Side-chain edits in a nanobody against a VOC family protein

The target was a VOC family protein from Pseudomonadota: MRSQDGQAPRWMYYIGVEDIDAAMEKIKAGGGQVLNGPHQIPGGEYSLHARDPQGAAFGLVGPRIAQR

The starting nanobody, numbered sequentially along its chain, was: DVQLVESGGGLVQPGGSLRLSCAASGRTFSTSAMGWFRQAPGKAREFVVAINRDGTTNDAVSLEGRFTISRDNAKNTVYLQINSLRPEDTAVYYCASLLLATLTDEIPEGLVFYWGQGTLVTVSS

The predicted pose of the binder on its target:
Amino acid sequence: MRSQDGQAPRWMYYIGVEDIDAAMEKIKAGGGQVLNGPHQIPGGEYSLHARDPQGAAFGLVGPRIAQR
Amino acid sequence: DVQLVESGGGLVQPGGSLRLSCAASGRTFSTSAMGWFRQAPGKAREFVVAINRDGTTNDAVSLEGRFTISRDNAKNTVYLQINSLRPEDTAVYYCASLLLATLTDEIPEGLVFYWGQGTLVTVSS
Repeated sequence: MRSQDGQAPRWMYYIGVEDIDAAMEKIKAGGGQVLNGPHQIPGGEYSLHARDPQGAAFGLVGPRIAQR
Repeated sequence: DVQLVESGGGLVQPGGSLRLSCAASGRTFSTSAMGWFRQAPGKAREFVVAINRDGTTNDAVSLEGRFTISRDNAKNTVYLQINSLRPEDTAVYYCASLLLATLTDEIPEGLVFYWGQGTLVTVSS
């Protein structure tokens, strides 16, 4: 009965976007860093994790809009 | 698609006050930080103030606290209250959604994902 103890909750911001690829490119252009993803998640949308220029981690979730 | 629509701009006398609104559609509003930028004639667009999803705010230091941002999540709307208006505050004001977790007193345009079309504020001398 030991597996749930010892870890404080962490606040992780996930930002919902309408175009996961466009948002990923904005993060990179704005001085952020994409840590992983986009990965498809159950339901067919995508998620990724990123770090803002201050080093704080956050996530994105949203669909992939067709690229031309 | 996400749309940000600003309103409330107009002509105002120095020393006056004005409240701008930004109506948002789509899923991004409730999950992202929102901010205001402005562009004076002949100048680059500059950061004014932002509000995080938890209601914490940060503003550009040079504005001396005259600009107050708030959000109403039930209406998907962000507001900008501008007090003690000066002629140098004349600009087009833009609402913006931000791709970041941490607010600072200087936020680059590169972290803006969605822009509004802008609303003009003119402070007559």

All structures and binding effects described here were computed rather than measured.

The T31D+L111Y variant showed reduced predicted binding relative to the starting design. The binder's T31, in CDR1, had rested against target I15 and hydrogen-bonded to the G16 backbone, while L111 in CDR3 had covered target G30 and P53. The variant could not be placed reliably on the target. A charge beside I15 or a bulky ring against G30 may have fitted poorly, but neither edit was tested alone.

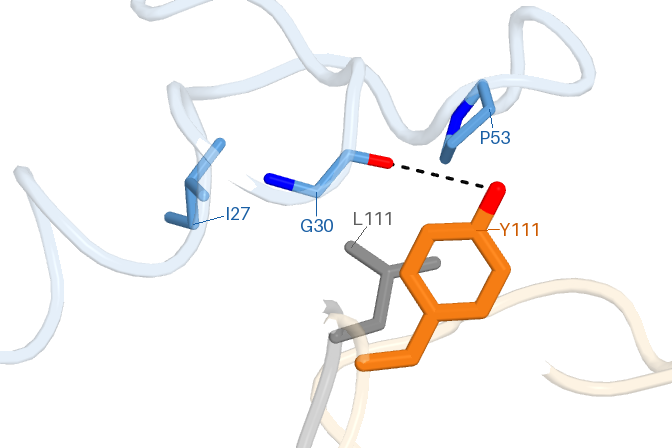
L111Y is shown near target I27, G30 and P53, with the old side chain gray, the new one orange and target residues blue. Dashes in these pictures mark polar contacts in a single prediction; some don't hold up in repeat predictions, and the text doesn't count them.

With S32E, predicted binding came out far weaker than for the starting design. This CDR1 serine had only grazed target I15, and no dependable binding mode emerged with glutamate. A longer, charged side chain was probably hard to accommodate beside that nonpolar residue.

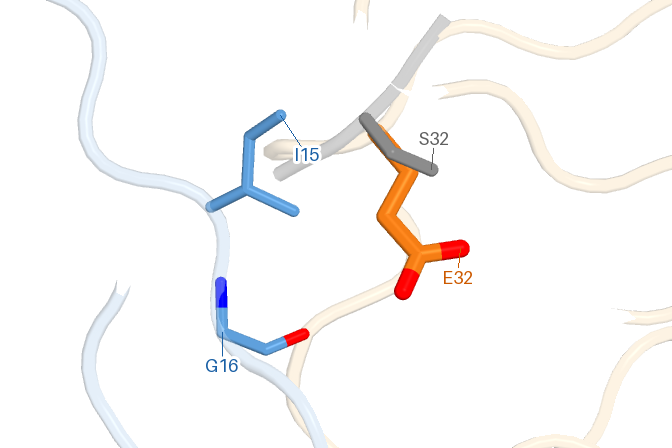
S32E is overlaid on the earlier design's pose, beside target I15 and G16.

With G110Y, modelled binding suffered. The CDR3 glycine had made glancing contact with K26 and G30 on the target's helix, and the variant's placement was uncertain. Tyrosine may have crowded the helix or restricted a loop shape that glycine allowed.

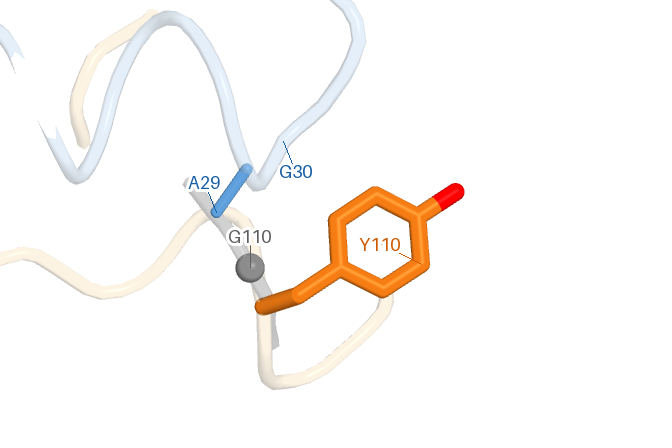
G110Y is shown near target A29 and G30.

The F113I edit kept predicted binding about steady. In CDR3, phenylalanine had spanned target V17 and the helix residues A22, A23 and K26. Isoleucine retained only V17 and A23, and the binder's L99 lost contact with target I15. A smaller hydrophobic group apparently sufficed here, but the edit was not kept.

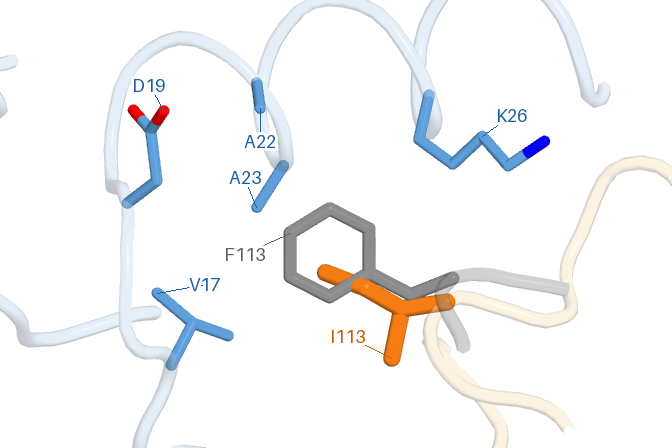
F113I is shown among target V17, D19, A22, A23 and K26.

The binder carrying V112A was predicted to outperform the starting design and became the best design so far. Both residues at this CDR3 position merely brushed target K26. Elsewhere, the binder's R27 lost its backbone hydrogen bond to target E18, and its R53 lost a bond to the backbone of target Y14. These contacts did not explain the gain.

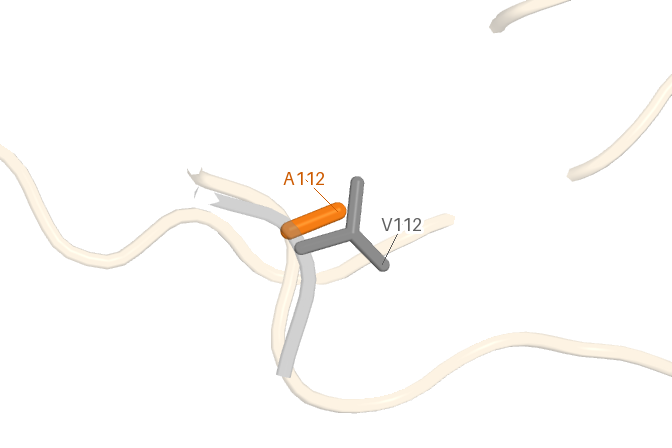
V112A is shown with no target residue close enough to be drawn.

Adding Y114F brought a large predicted regression from the best design so far. This CDR3 tyrosine had hydrogen-bonded to the backbone of target E18, in a loop, and the variant had no reliable pose. Because phenylalanine differs only in lacking the hydroxyl, that bond probably helped anchor the binder.

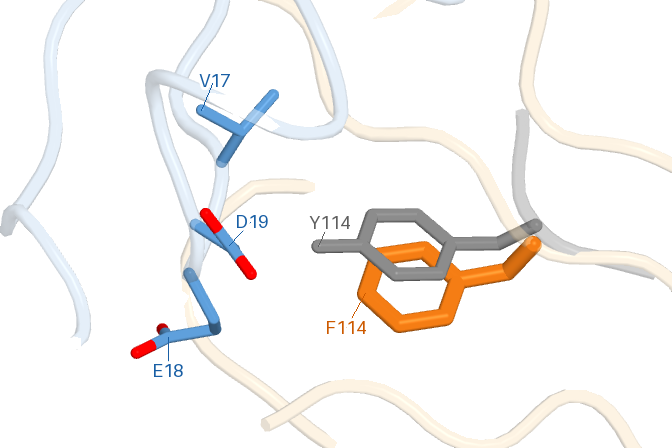
Y114F is overlaid on the earlier design's pose, near target V17, E18 and D19.

The L99V+L100Y variant showed greatly reduced computed binding. In CDR3, L99 had nestled among target I15, A23, K26 and I27, while L100 had lain against target D52. The new contacts could not be assigned with confidence. Valine may have fallen short of the hydrophobic patch, or tyrosine may have been too large, but their effects could not be separated.

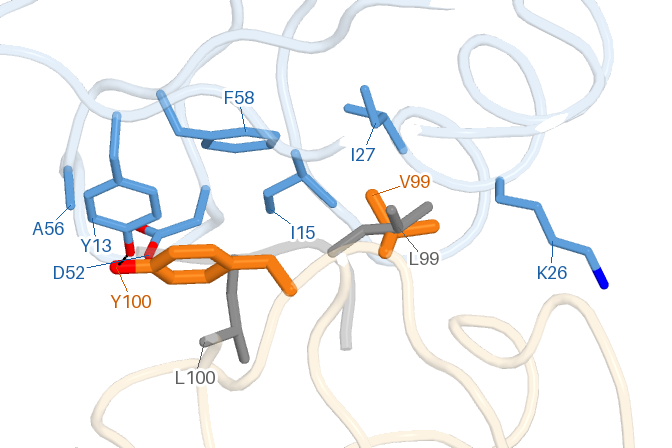
L99V+L100Y is shown with target Y13, I15, K26, I27, D52, A56 and F58.

With F113T, predicted binding came out far weaker than for the best design so far. The ring had covered target V17, A22, A23 and K26, and no convincing complex formed with threonine. Since isoleucine, also branched near the backbone, had been tolerated, threonine was probably too small or too polar for this patch.

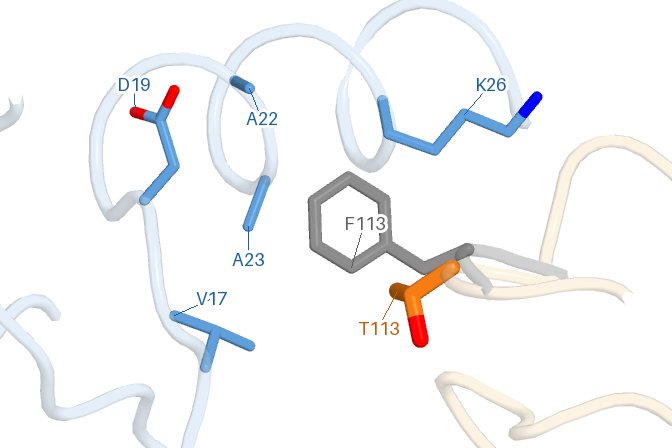
F113T is overlaid on the earlier design's pose, among target V17, D19, A22, A23 and K26.

With R53T+F113I, modelled binding was essentially unaffected, and neither edit was kept. In CDR2, threonine gave up the arginine's contact with target Y13, while the binder's I113 held only target A23. The binder's D1 and V2 gained backbone hydrogen bonds to target E18, although D1 also brought a like charge close to it. Gains and losses may have balanced.

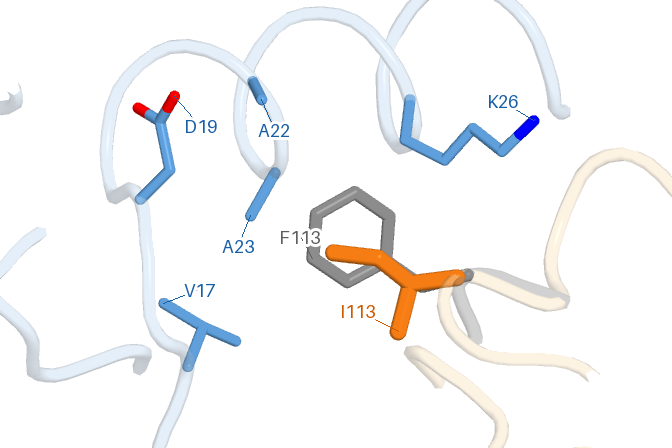
F113I is shown with target V17, D19, A22, A23 and K26.

The L99R edit sharply lowered predicted binding. Leucine had bridged I15 on a target strand and A23, K26 and I27 on the helix, whereas the arginine variant had no well-defined placement. Burying a positive charge in this largely nonpolar site, near a lysine, was probably costly.

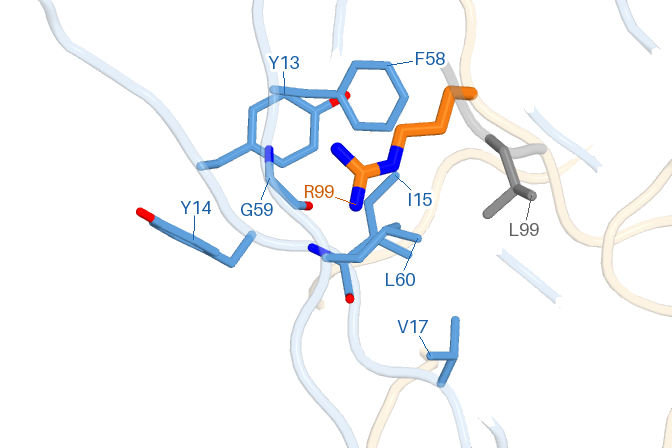
L99R is overlaid on the earlier design's pose, near target Y13, I15, V17, F58 and L60.

The binder carrying G110V was predicted to bind far less well than the best design so far. Glycine had scarcely touched target K26 and G30, and valine left the pose unresolved. Both valine and tyrosine had now been unfavorable, suggesting that the loop needed glycine's small size or backbone freedom.

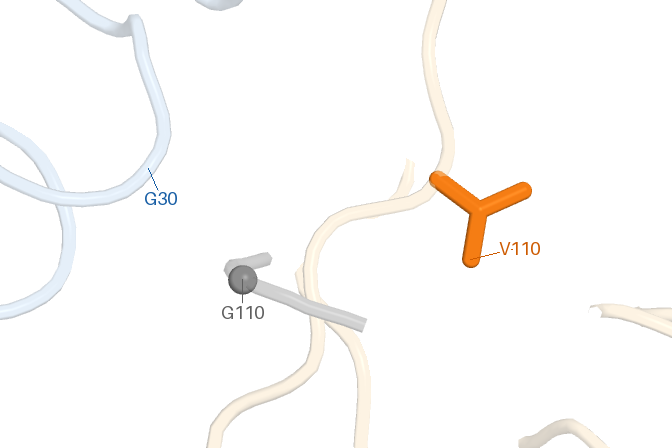
G110V is overlaid on the earlier design's pose, beside target G30.

L100F+T104H marked a large regression in computed binding. The binder's L100 and T104, both in CDR3, had leaned on target D52 and Q54, respectively. No trustworthy pose was found for the variant. Either ring could have crowded this stretch of the target, but neither could be blamed individually.

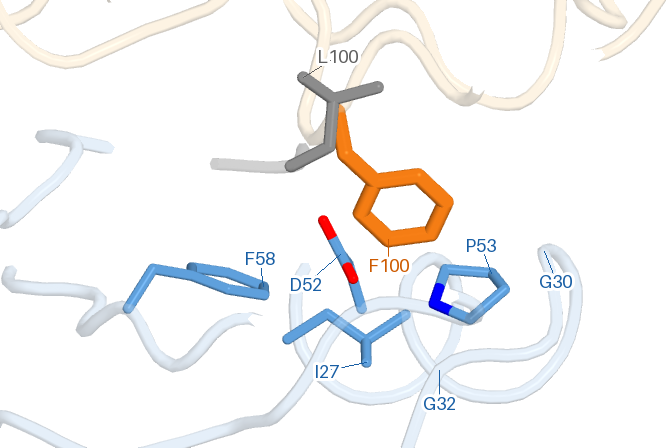
L100F is shown with target I27, G30, G32, D52, P53 and F58.

The S32R variant showed greatly reduced predicted binding. In the best design so far, the serine had sat against target I15, and with arginine the binding mode became uncertain. Long side chains of either charge had now fared badly, which pointed to limited room or the cost of burying any charge there.

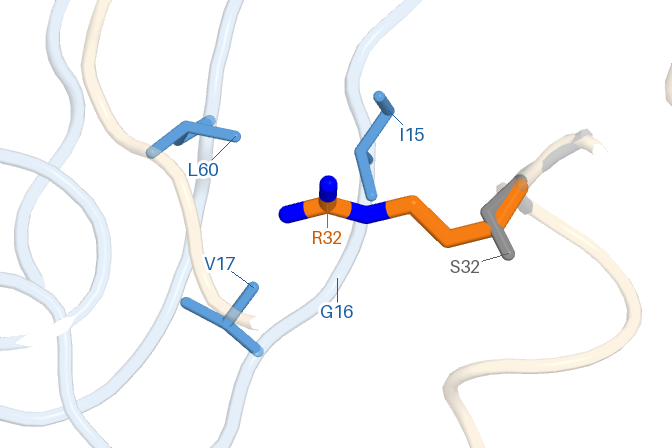
S32R is overlaid on the earlier design's pose, near target I15, G16, V17 and L60.

With T28V, predicted binding came out stronger than for the best design so far, and the edit was carried forward with V112A. This CDR1 threonine had hydrogen-bonded to the target's G16 backbone in the starting design, but by now only skimmed it, as did valine. The binder's V2 gained contact with target E18, while its S32 lost contact with target I15. The hydroxyl seemed dispensable, though the reason for the gain was unclear.

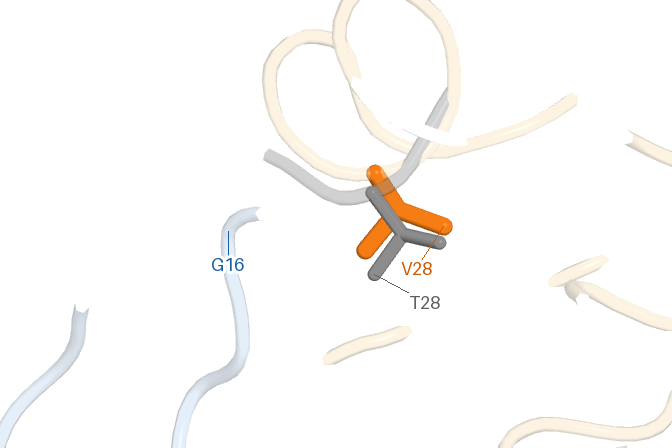
T28V is shown beside target G16.

With L100I+T104I, modelled binding suffered. The binder's L100 had contacted target D52 and made a backbone hydrogen bond to target Y13, whereas I100 only grazed I15 and D52. I104 still met target Q54, but the binder's T102 lost its side-chain hydrogen bond to D52 and its packing against Q54. Together the edits may have shifted CDR3 enough to loosen its hold.

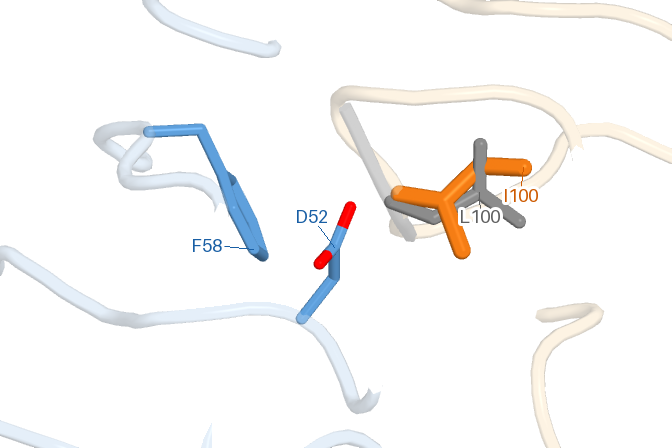
L100I is shown near target D52 and F58.

R53S+A101V raised predicted binding, and both edits joined the best design so far. Serine largely gave up the arginine's contact with target Y13, and the binder's neighboring D54 gained a hydrogen bond to that tyrosine. In CDR3, V101 kept alanine's contacts with target Y13, A56 and F58 and its backbone hydrogen bond to D52, while the binder's L111 newly reached target I27. Valine may have filled its hydrophobic site better, and serine may have made room for D54, but neither was tested alone.

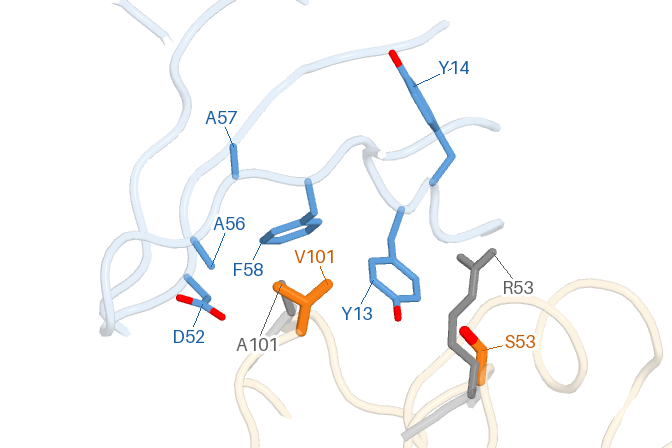
R53S+A101V is shown with target Y13, Y14, D52, A56, A57 and F58.

The binder carrying L99F+Y114T fell far below the best design so far in predicted binding. Its L99 had fitted against target A23, K26 and I27, and its Y114 had bonded to the target's E18 backbone. The variant could not be positioned confidently. Threonine was probably too short to preserve that bond, and phenylalanine may have overfilled the leucine's site, though their shares were unknown.

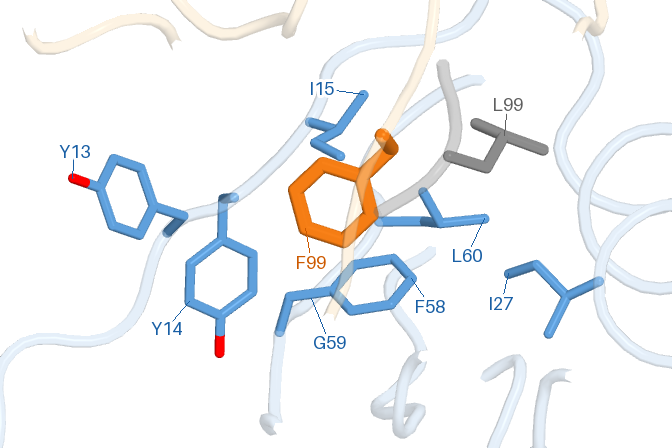
L99F is overlaid on the earlier design's pose, near target Y13, I15, I27, F58 and L60.

Y114F, made this time on the updated best design so far, was again a large predicted regression. Phenylalanine hardly touched target E18, and the hydrogen bond to its backbone was gone. The binder's R27 also lost a salt bridge with E18, and its L111 lost contact with target I27. The hydroxyl thus appeared to steady contacts well beyond its own.

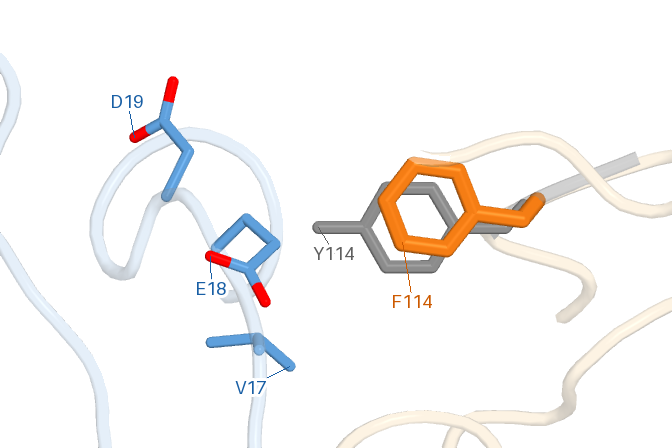
Y114F is shown near target V17, E18 and D19.

The best design overall carried T28V+R53S+A101V+V112A. It had a confidently modelled interface and was predicted to bind far better than the starting design.

Its sequence was: DVQLVESGGGLVQPGGSLRLSCAASGRVFSTSAMGWFRQAPGKAREFVVAINSDGTTNDAVSLEGRFTISRDNAKNTVYLQINSLRPEDTAVYYCASLLLVTLTDEIPEGLAFYWGQGTLVTVSS

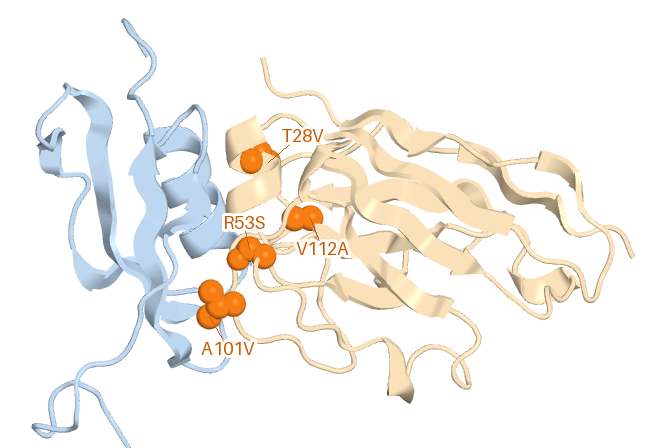
The final complex is shown with the target pale blue, the binder pale orange and the side chains changed from the start as orange spheres.

Overall, the predictions favored a binder whose CDR3 laid hydrophobic side chains across the target's helix and neighboring strands. L99 met target A23, K26 and I27, L111 met I27, G30 and P53, and V101 met Y13, A56 and F58. Binder position 113 called for a sizeable nonpolar group near target A23, with phenylalanine and isoleucine about equal. Leucine at 100, against target D52, was best retained, although its replacements were only tried alongside other edits.

Around this core, the predictions favored well-placed polar groups, most clearly the binder's Y114 hydroxyl at the target's E18 backbone. In the final model, the binder's R27 also paired with target E18 and E45, T31 bonded to the G16 backbone, D54 to Y13, and T102 to D52. Gains came with small side chains at lightly engaged positions, namely valine at 28 and alanine at 112, and with serine at 53 combined with valine at 101. The changes to avoid were long charged residues at 32, arginine at 99, threonine at 113, bulkier replacements for G110, and loss of the Y114 hydroxyl.